The binder, a nanobody, covers a patch of dynein light chain where a helix lies beside a β-strand. The helix offers polar and acidic side chains along with an isoleucine, while the strand offers aromatic rings and exposed backbone. All structures and outcomes described here are model predictions, and none comes from an experiment.

Target sequence: MSEEMQQEAIELATSALEKYSVEKDMAAHIKKECDRRFGHTWHVVVGKNFGSYVTHETKHFIYFYVGQYAILMWRS

Starting binder sequence: EVKLVESGGGLVQPGGSLRLSCAASGSISDYLQMGWYRQTPGKQRDLVADIFSVGLTNYGDSVKGRFTISRDNTKNTVYLQMNSLKPEDTAVYYCYGVLYYGGRYWGQGTQVTVSS

Predicted complex (target, then binder):
């Protein structure tokens, strides 16, 4: 993932966590913005404690933390 | 094999300063996110500070203005500069890192004690 795309993803996630209180709504917002900005199809998980195993397009995967929340984003 | 090693902890007087270092095996450029949590006995770990590879930083409310996180790619190290230390900053400080392709890793922790 390019540095520009990484920065946008982190900022989108941070903004979503400030606006919404329910993880599903956070994930929905981030997913919709990613599809709009970067093209279909993105998938997003927001939670505090989860495992994951996903297949993604090369350089279209990011996993990071904002406060207590883990944010997983990928395109497939 | 991912390994994170903290250093720089110790005993310091209130108002003093310490600089923590976290050395990573491999390159810190492989980490999307690196930072520090701290834990006092009987409490959960709290975010102290973190820094993303793109330069974005976050700080816990109780340390804003006193602590500064930075990364130095030439030394392959993340630093936490702690100024104006208070007794409530006494804790075990854990380095953590998140790789680009998943995985969060923790260091062993370093004790910081602030007392007169």
């Amino acid at each position: 993932m390019s540095e520009e795309m990484q920065q946008e993803a982190i900022e989108l996630a941070t903004s979503a966590l400030e606006k919404y209180s329910v993880e599903k709504d956070m994930a929905a917002h981030i997913k919709k913005e990613c599809d709009r900005r970067f093209g279909h199809t993105w998938h997003v998980v927001v939670g505090k404690n989860f495992g994951s195993y996903v297949t993604h397009e090369t350089k279209h995967f990011i996993y990071f933390y904002v406060g207590q929340y883990a944010i997983l984003m990928w395109r497939s | 094999e991912v390994k994170l090693v903290e250093s720089g902890g110790g005993l310091v007087q209130p108002g003093g300063s310490l600089r923590l270092s976290c050395a990573a095996s491999g390159s810190i450029s492989d980490y999307l996110q690196m930072g520090w949590y701290r834990q006092t006995p009987g409490k959960q770990r709290d975010l102290v500070a973190d820094i993303f590879s793109v330069g974005l930083t976050n700080y816990g409310d109780s340390v804003k203005g006193r602590f500064t996180i930075s990364r130095d790619n030439t030394k392959n190290t993340v630093y936490l500069q702690m100024n104006s230390l208070k007794p409530e900053d006494t804790a075990v400080y854990y380095c953590y890192g998140v790789l680009y392709y998943g995985g969060r890793y923790w260091g062993q922790g370093t004790q910081v004690t602030v007392s007169s």

Numbering runs sequentially along each chain and follows no antibody scheme. The starting binder meets the target helix (Glu3, Gln6, Gln7, Ile10) mainly through CDR2, and the target strand (Ile62 to Tyr65) mainly through CDR1 and CDR3. Each step edits the running best, initially this design.

The first step makes p.Ser53Gln and p.Val54Ser in CDR2, where the serine hydrogen-bonds to target Gln6 and the valine rests on target Glu3, Gln6 and Gln7. In terms of predicted binding, the pair is a setback. No reliable pose emerges, but a longer side chain at 53 and less nonpolar surface at 54 could each disturb the fit against the helix.

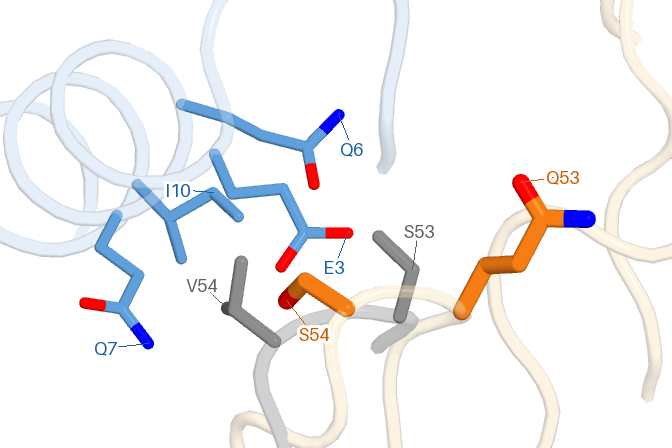
Edits p.Ser53Gln and p.Val54Ser by target Glu3, Gln6, Gln7 and Ile10, with old side chains gray, new ones orange and target residues blue. These views use one predicted model apiece and draw its polar contacts as dashes; a bond that most other predictions lack is treated as absent in the text.

Step 2 combines p.Phe52Asn with p.Val54Leu. Binder Phe52 lies against target Ile10 and Phe64, bridging helix and strand, while Val54 faces the helix. Modelled binding gets worse, and the complex is again uncertain. A small polar amide probably covers that hydrophobic pair poorly, though the leucine may also contribute.

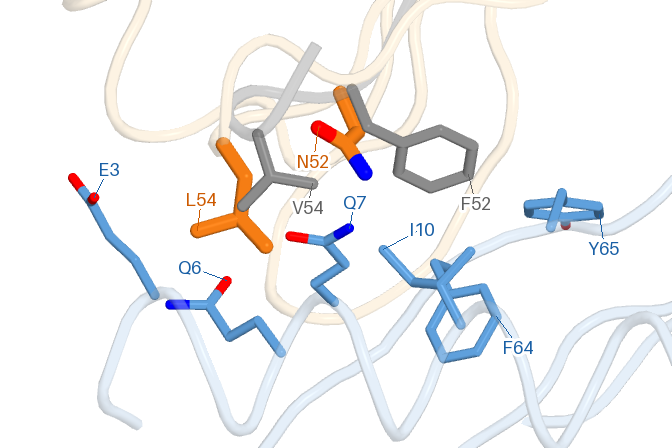
Edits p.Phe52Asn and p.Val54Leu near target Glu3, Gln6, Gln7, Ile10, Phe64 and Tyr65.

Step 3 introduces p.Phe52Trp and p.Arg104Trp, replacing the ring on target Ile10 and Phe64 and a CDR3 arginine that leans on target Tyr65. Predicted affinity is lower than that of the running best. The model cannot place this variant with confidence; either indole may be too bulky for its site.

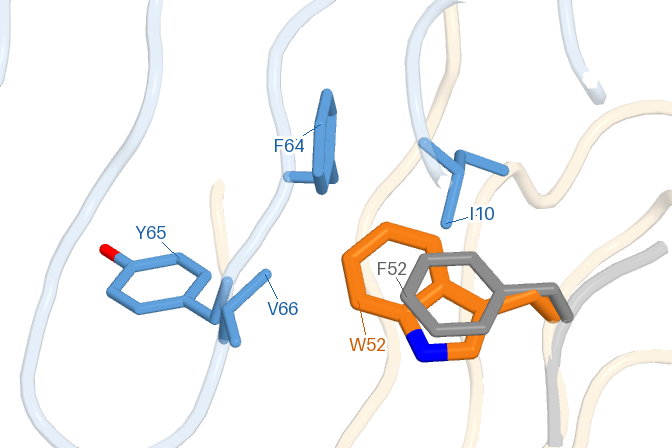
Edit p.Phe52Trp, overlaid on the earlier pose, with target Ile10, Phe64, Tyr65 and Val66.

Step 4 pairs p.Phe52Asn with p.Tyr100Arg. Phe52 covers target Ile10 and Phe64, and Tyr100, in CDR3, both packs against and hydrogen-bonds to target Gln6. The computed verdict is unfavorable. With no dependable pose, the loss of one ring cannot be separated from the loss of the other.

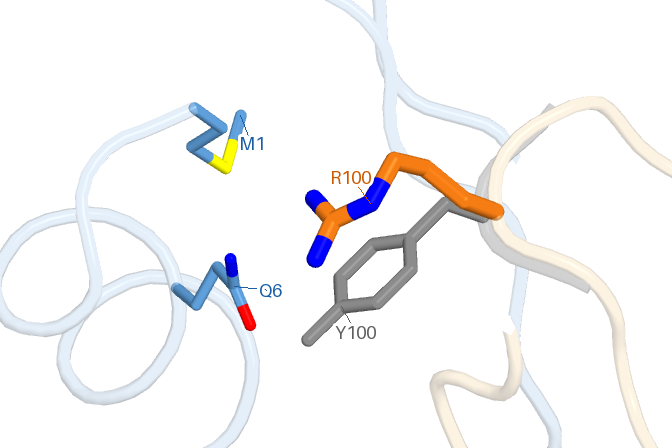
Edit p.Tyr100Arg, overlaid on the earlier pose, with target Met1 and Gln6.

Step 5 tries p.Phe52Asn with p.Leu99Tyr, changing the same bridging ring and a CDR3 leucine that only grazes target Tyr63. According to the model, this likely diminishes binding, and the pose is unresolved. Asn52 has now fared poorly with three different partners, which casts suspicion on it without isolating it.

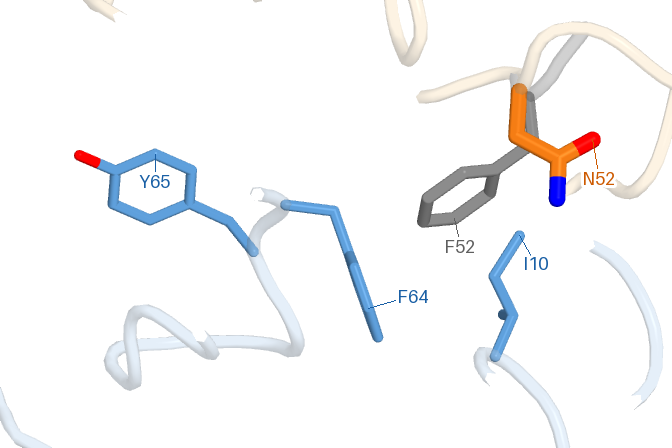
Edit p.Phe52Asn, overlaid on the earlier pose, with target Ile10, Phe64 and Tyr65.

Step 6 makes p.Val54Pro and p.Tyr100Gln. Both old residues touch target Gln6, and the valine also reaches target Glu3 and Gln7. For predicted binding this is a large improvement, and the variant becomes the running best. Pro54 touches Gln6, while Gln100 turns to the strand, packing on target Phe61 and Tyr63 and hydrogen-bonding to the Tyr63 backbone. Binder Tyr101 gains a hydrogen bond to target His56 and contact with Phe61. This new CDR3 anchorage plausibly explains the gain, although proline may also help by stiffening CDR2.

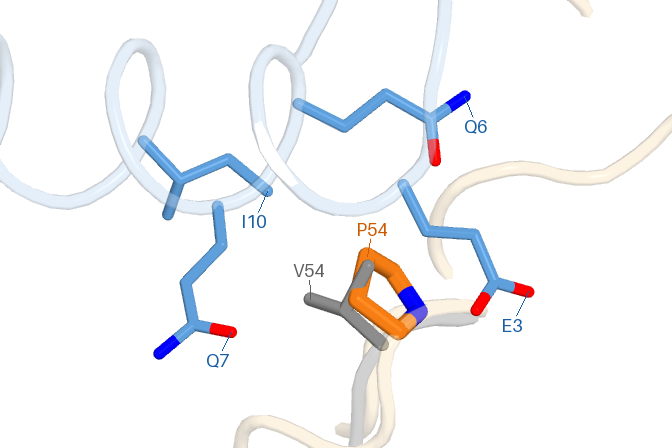
Edit p.Val54Pro against target Glu3, Gln6, Gln7 and Ile10.

Step 7 introduces p.Leu56Phe and p.Gln100Glu. The CDR2 leucine sits on target Gln7 and Ile10, and the glutamine meets target Phe61 and Tyr63. Modelled binding gets much worse. Phe56 keeps the leucine's contacts, but Glu100 only brushes its partners and lacks the backbone hydrogen bond. A carboxylate is costly to bury and cannot donate a hydrogen bond as an amide can, making it the likelier cause.

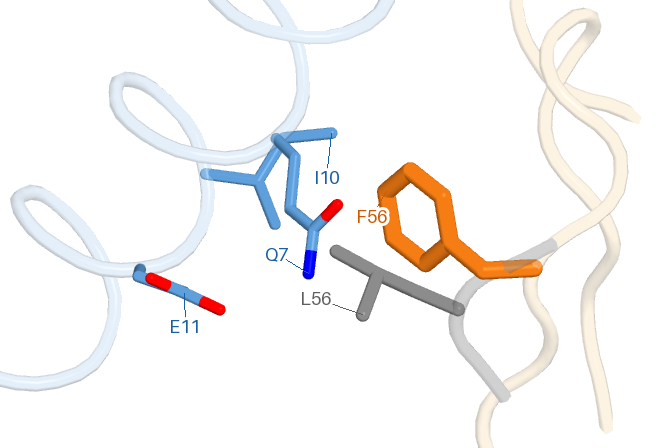
Edit p.Leu56Phe beside target Gln7, Ile10 and Glu11.

Step 8 combines p.Leu32Met with p.Phe52Tyr. The CDR1 leucine now touches target Gln6, Ile62 and Phe64, and the phenylalanine touches target Ile10 and Phe64. Predicted affinity is higher, and both edits are carried forward. Tyr52 preserves the ring's packing and adds a hydrogen bond to the backbone of target Tyr65. Met32 keeps Gln6 and Ile62 but not Phe64, and binder Pro54 gains target Gln7 and Ile10. The added hydroxyl is an attractive explanation, but neither edit is tested alone.

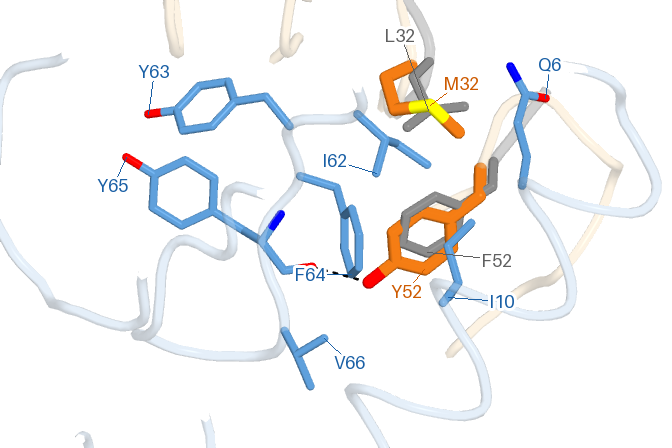
Edits p.Leu32Met and p.Phe52Tyr among target Gln6, Ile10 and Ile62 through Val66.

Step 9 tests p.Gln33Glu and p.Leu56Phe. Gln33, in CDR1, lies on target Tyr65 and hydrogen-bonds to its backbone, while Leu56 covers target Gln7 and Ile10. The computed verdict is strongly unfavorable, with no trustworthy pose. Swapping an amide for a charge may break the backbone bond, but Phe56, shared with step 7, remains a suspect too.

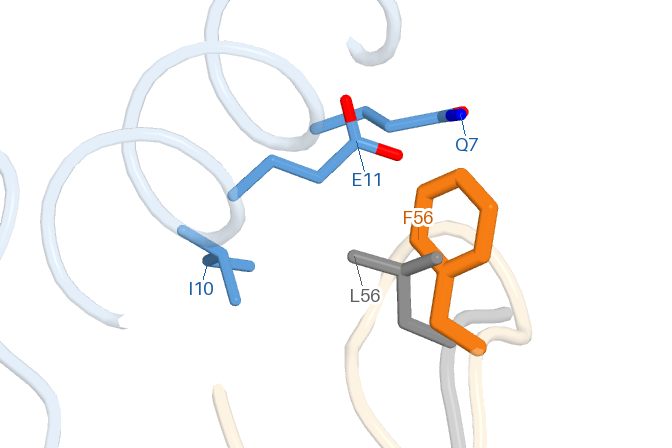
Edit p.Leu56Phe, overlaid on the earlier pose, with target Gln7, Ile10 and Glu11.

Step 10 makes p.Leu99Ile and p.Tyr101Arg. The leucine skims target Tyr63, and the tyrosine bonds to target His56 and rests on target Phe61. The model suggests that this diminishes binding. Yet Ile99 is equally peripheral, Arg101 keeps both interactions and adds packing on His56, and binder Gln100 picks up packing on Tyr63. The contacts do not explain the loss.

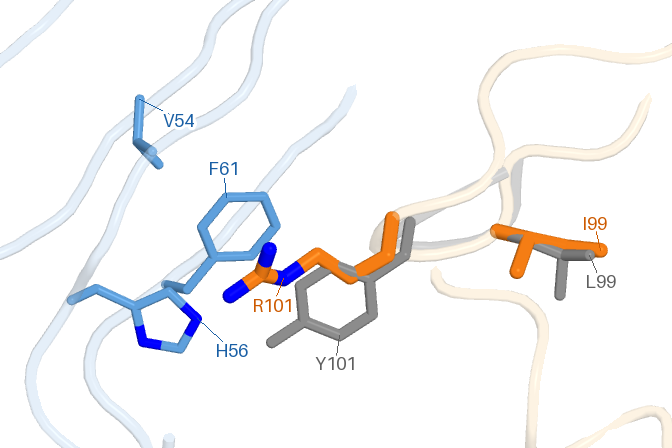
Edits p.Leu99Ile and p.Tyr101Arg near target Val54, His56 and Phe61.

Step 11 replaces two tyrosines through p.Tyr52His and p.Tyr101Leu. The first engages target Ile10, Phe64 and the Tyr65 backbone, and the second target His56 and Phe61. In terms of predicted binding, this is a large setback. His52 retains its predecessor's contacts, but Leu101 cannot bond to His56 and scarcely reaches Phe61, and binder Gln100 loses its bond to target Tyr63. A loosened CDR3 seems the likeliest reason.

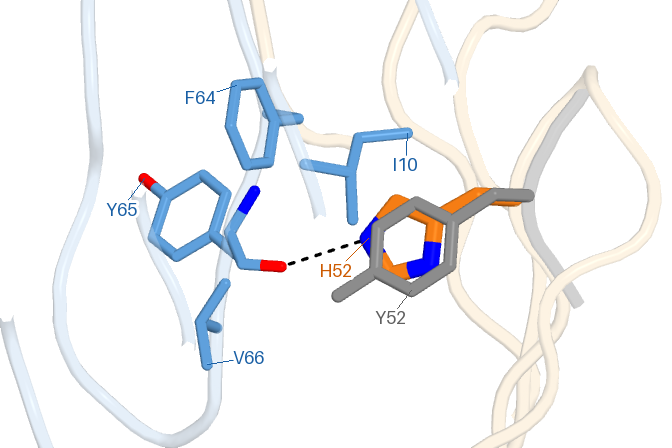
Edit p.Tyr52His with target Ile10, Phe64, Tyr65 and Val66.

Step 12 pairs p.Val98Thr with p.Arg104Tyr in CDR3. Both old residues lie against target Tyr65, and the valine also against target Tyr63. Modelled binding falls sharply. Both replacements still touch Tyr65, but Thr98 loses Tyr63, and the hydrogen bonds from binder Gln100 and Tyr101 disappear. A hydroxyl between the aromatic rings, or a rigid ring at 104, may shift the whole loop.

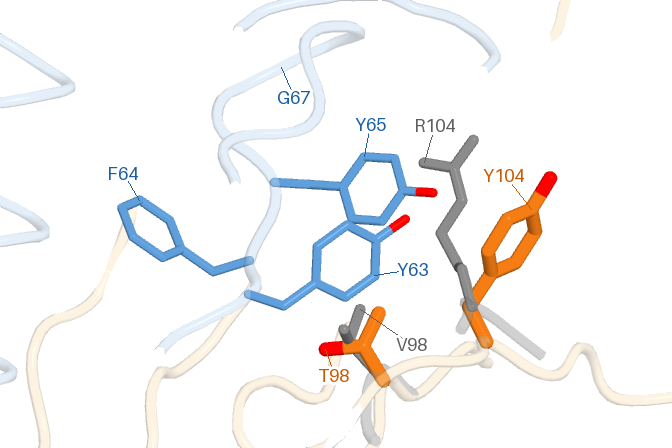
Edits p.Val98Thr and p.Arg104Tyr beside target Tyr63, Phe64, Tyr65 and Gly67.

Step 13 applies p.Tyr52Met and p.Tyr101Trp to the tyrosines that hydrogen-bond to the target's Tyr65 backbone and His56, respectively. Predicted affinity is far lower. Met52 still covers target Ile10 and Phe64, and Trp101 just grazes target Phe61, but both hydrogen bonds are gone, as is that of binder Gln100. A new bond from binder Ser53 to target Gln6 apparently cannot compensate, and hydrophobic bulk seems a poor substitute for these polar anchors.

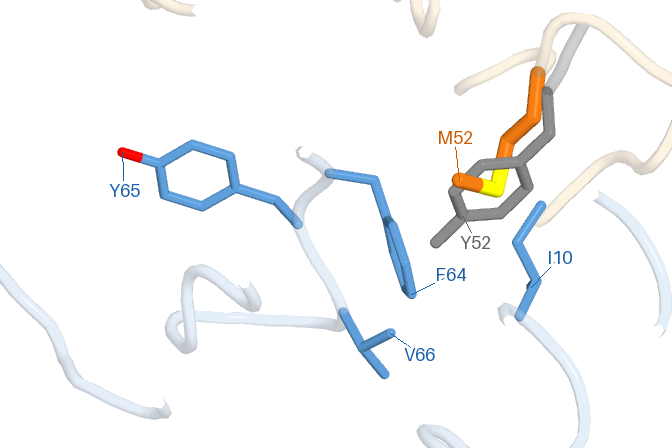
Edit p.Tyr52Met with target Ile10, Phe64, Tyr65 and Val66.

Step 14 makes p.Ser53Gly and p.Leu99Ala. The serine now only brushes target Glu3 and Gln6, and the leucine target Tyr63. The computed verdict is strongly unfavorable. The new residues remain marginal, but binder Met32 loses target Gln6 and Ile62, and Gln100 loses its backbone bond. The old side chains may help shape their loops despite making little direct contact.

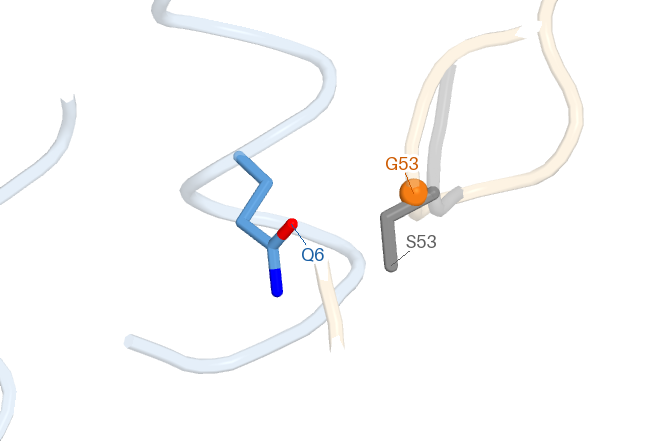
Edit p.Ser53Gly next to target Gln6.

Step 15 combines p.Pro54Arg with p.Gln100Met. The proline spans target Glu3, Gln6, Gln7 and Ile10, and the glutamine holds target Phe61 and the Tyr63 backbone. From what the model says, binding likely weakens greatly. Arg54 forms a salt bridge with Glu3 but abandons the rest of the helix, and Met100 packs on target Phe61 and Ile62 without the hydrogen bond. Binder Met32 and Leu56 also lose helix contacts. An exposed ion pair probably cannot repay these losses.

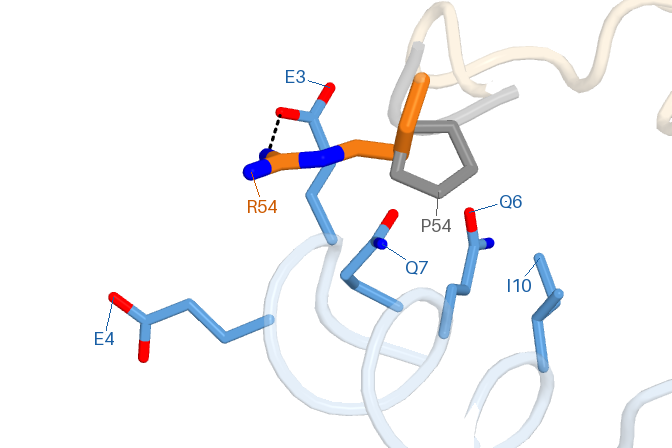
Edit p.Pro54Arg near target Glu3, Glu4, Gln6, Gln7 and Ile10.

Step 16 introduces p.Tyr52Val and p.Gln100Asn, shortening residues that bond to the backbone of target Tyr65 and Tyr63, respectively. For predicted binding this is a major decline, and no convincing pose is found. Valine lacks both ring and hydroxyl, and asparagine may fall short of the strand.

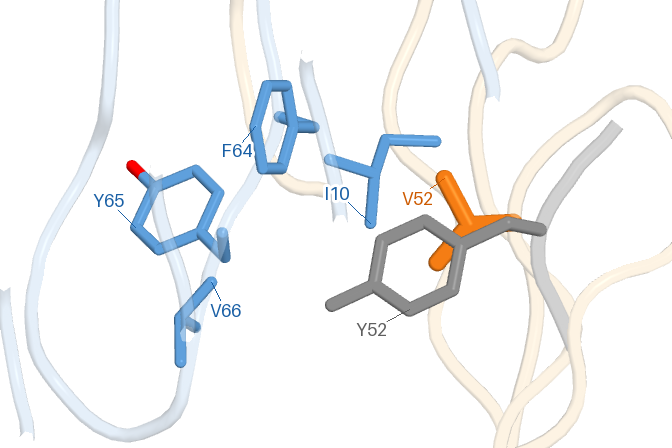
Edit p.Tyr52Val with target Ile10, Phe64, Tyr65 and Val66.

Step 17 tests p.Pro54Leu and p.Arg104Trp, replacing the proline on the target helix and the arginine on target Tyr65. Modelled binding gets much worse, and the binder's placement is uncertain. Both replacements appeared in earlier weaker pairs, so either may fit poorly; leucine also removes proline's backbone constraint.

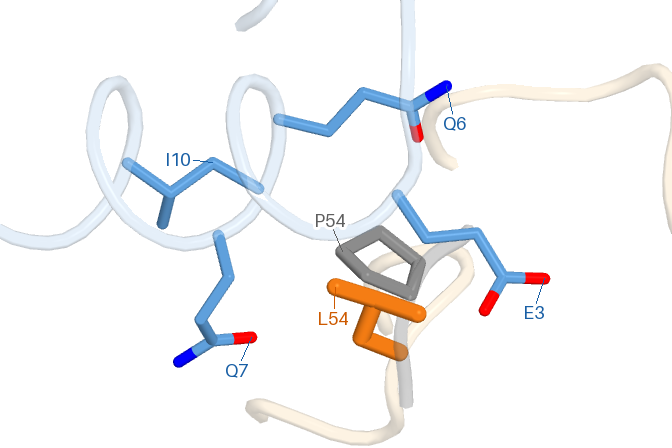
Edit p.Pro54Leu against target Glu3, Gln6, Gln7 and Ile10.

Step 18 makes p.Met32Asn and p.Gly103Ile. The methionine packs on target Gln6 and Ile62, and the CDR3 glycine lightly touches target Tyr63. Predicted affinity is far lower. Asn32 trades its packing for a bond to the Tyr63 backbone, and Ile103 finds no stable partner. Binder Ser53 gains a bond to Gln6, but Gln100 loses its own to Tyr63, Val98 slips off Tyr63, and Pro54 leaves target Glu3. Lost nonpolar packing or a distorted CDR3 could be responsible.

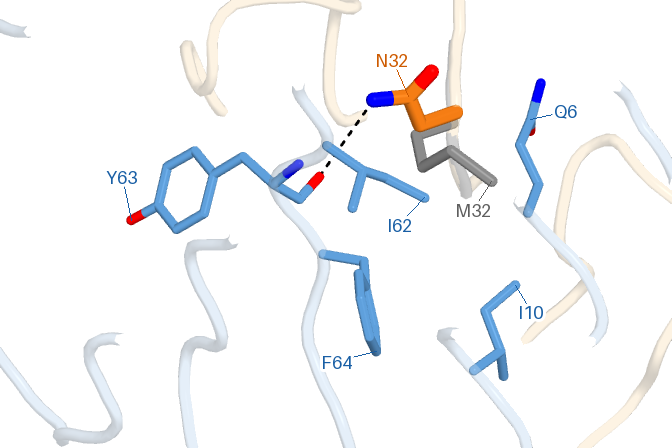
Edit p.Met32Asn among target Gln6, Ile10, Ile62, Tyr63 and Phe64.

The best design overall comes from step 8 and carries p.Leu32Met, p.Phe52Tyr, p.Val54Pro and p.Tyr100Gln. It is predicted to bind far better than the start, with moderate confidence in the modelled interface.

Final binder sequence: EVKLVESGGGLVQPGGSLRLSCAASGSISDYMQMGWYRQTPGKQRDLVADIYSPGLTNYGDSVKGRFTISRDNTKNTVYLQMNSLKPEDTAVYYCYGVLQYGGRYWGQGTQVTVSS

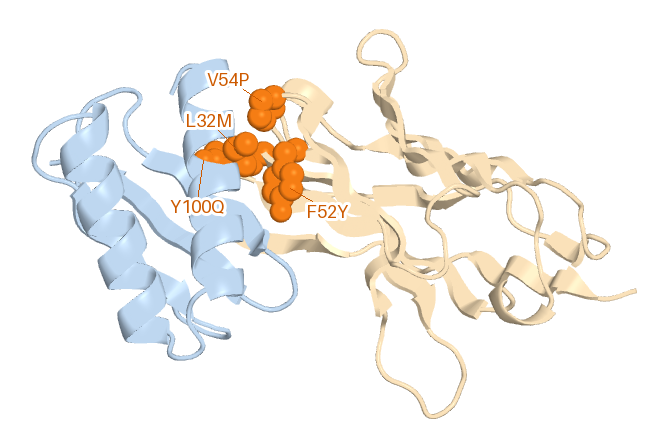
The final complex, with the target pale blue, the binder pale orange and side chains that differ from the start as orange spheres.

For this target, the predictions favor a binder that covers the helix and strand with nonpolar surface while hydrogen-bonding to the strand's backbone. Binder position 52 favors tyrosine, which packs on target Ile10 and Phe64 and bonds to Tyr65. Neutral glutamines at 33 and 100 suit the backbone of target Tyr65 and Tyr63, and tyrosine at 101 reaches target His56 and Phe61. Around these anchors, the favored binder residues are a compact proline at 54 and leucine at 56 on the helix, methionine at 32 against target Ile62, valine at 98 on target Tyr63 and Tyr65, and arginine at 104 along Tyr65.

Because every edit comes paired, the cautions are inferences. The predictions disfavor acids in place of the anchoring glutamines, small residues at 52, nonpolar replacements at 100 or 101, large rings at 56 or 104, and trading helix packing for a salt bridge. They also favor leaving lightly contacting positions such as 53, 99 and 103 alone, since edits there can accompany lost contacts elsewhere in the interface.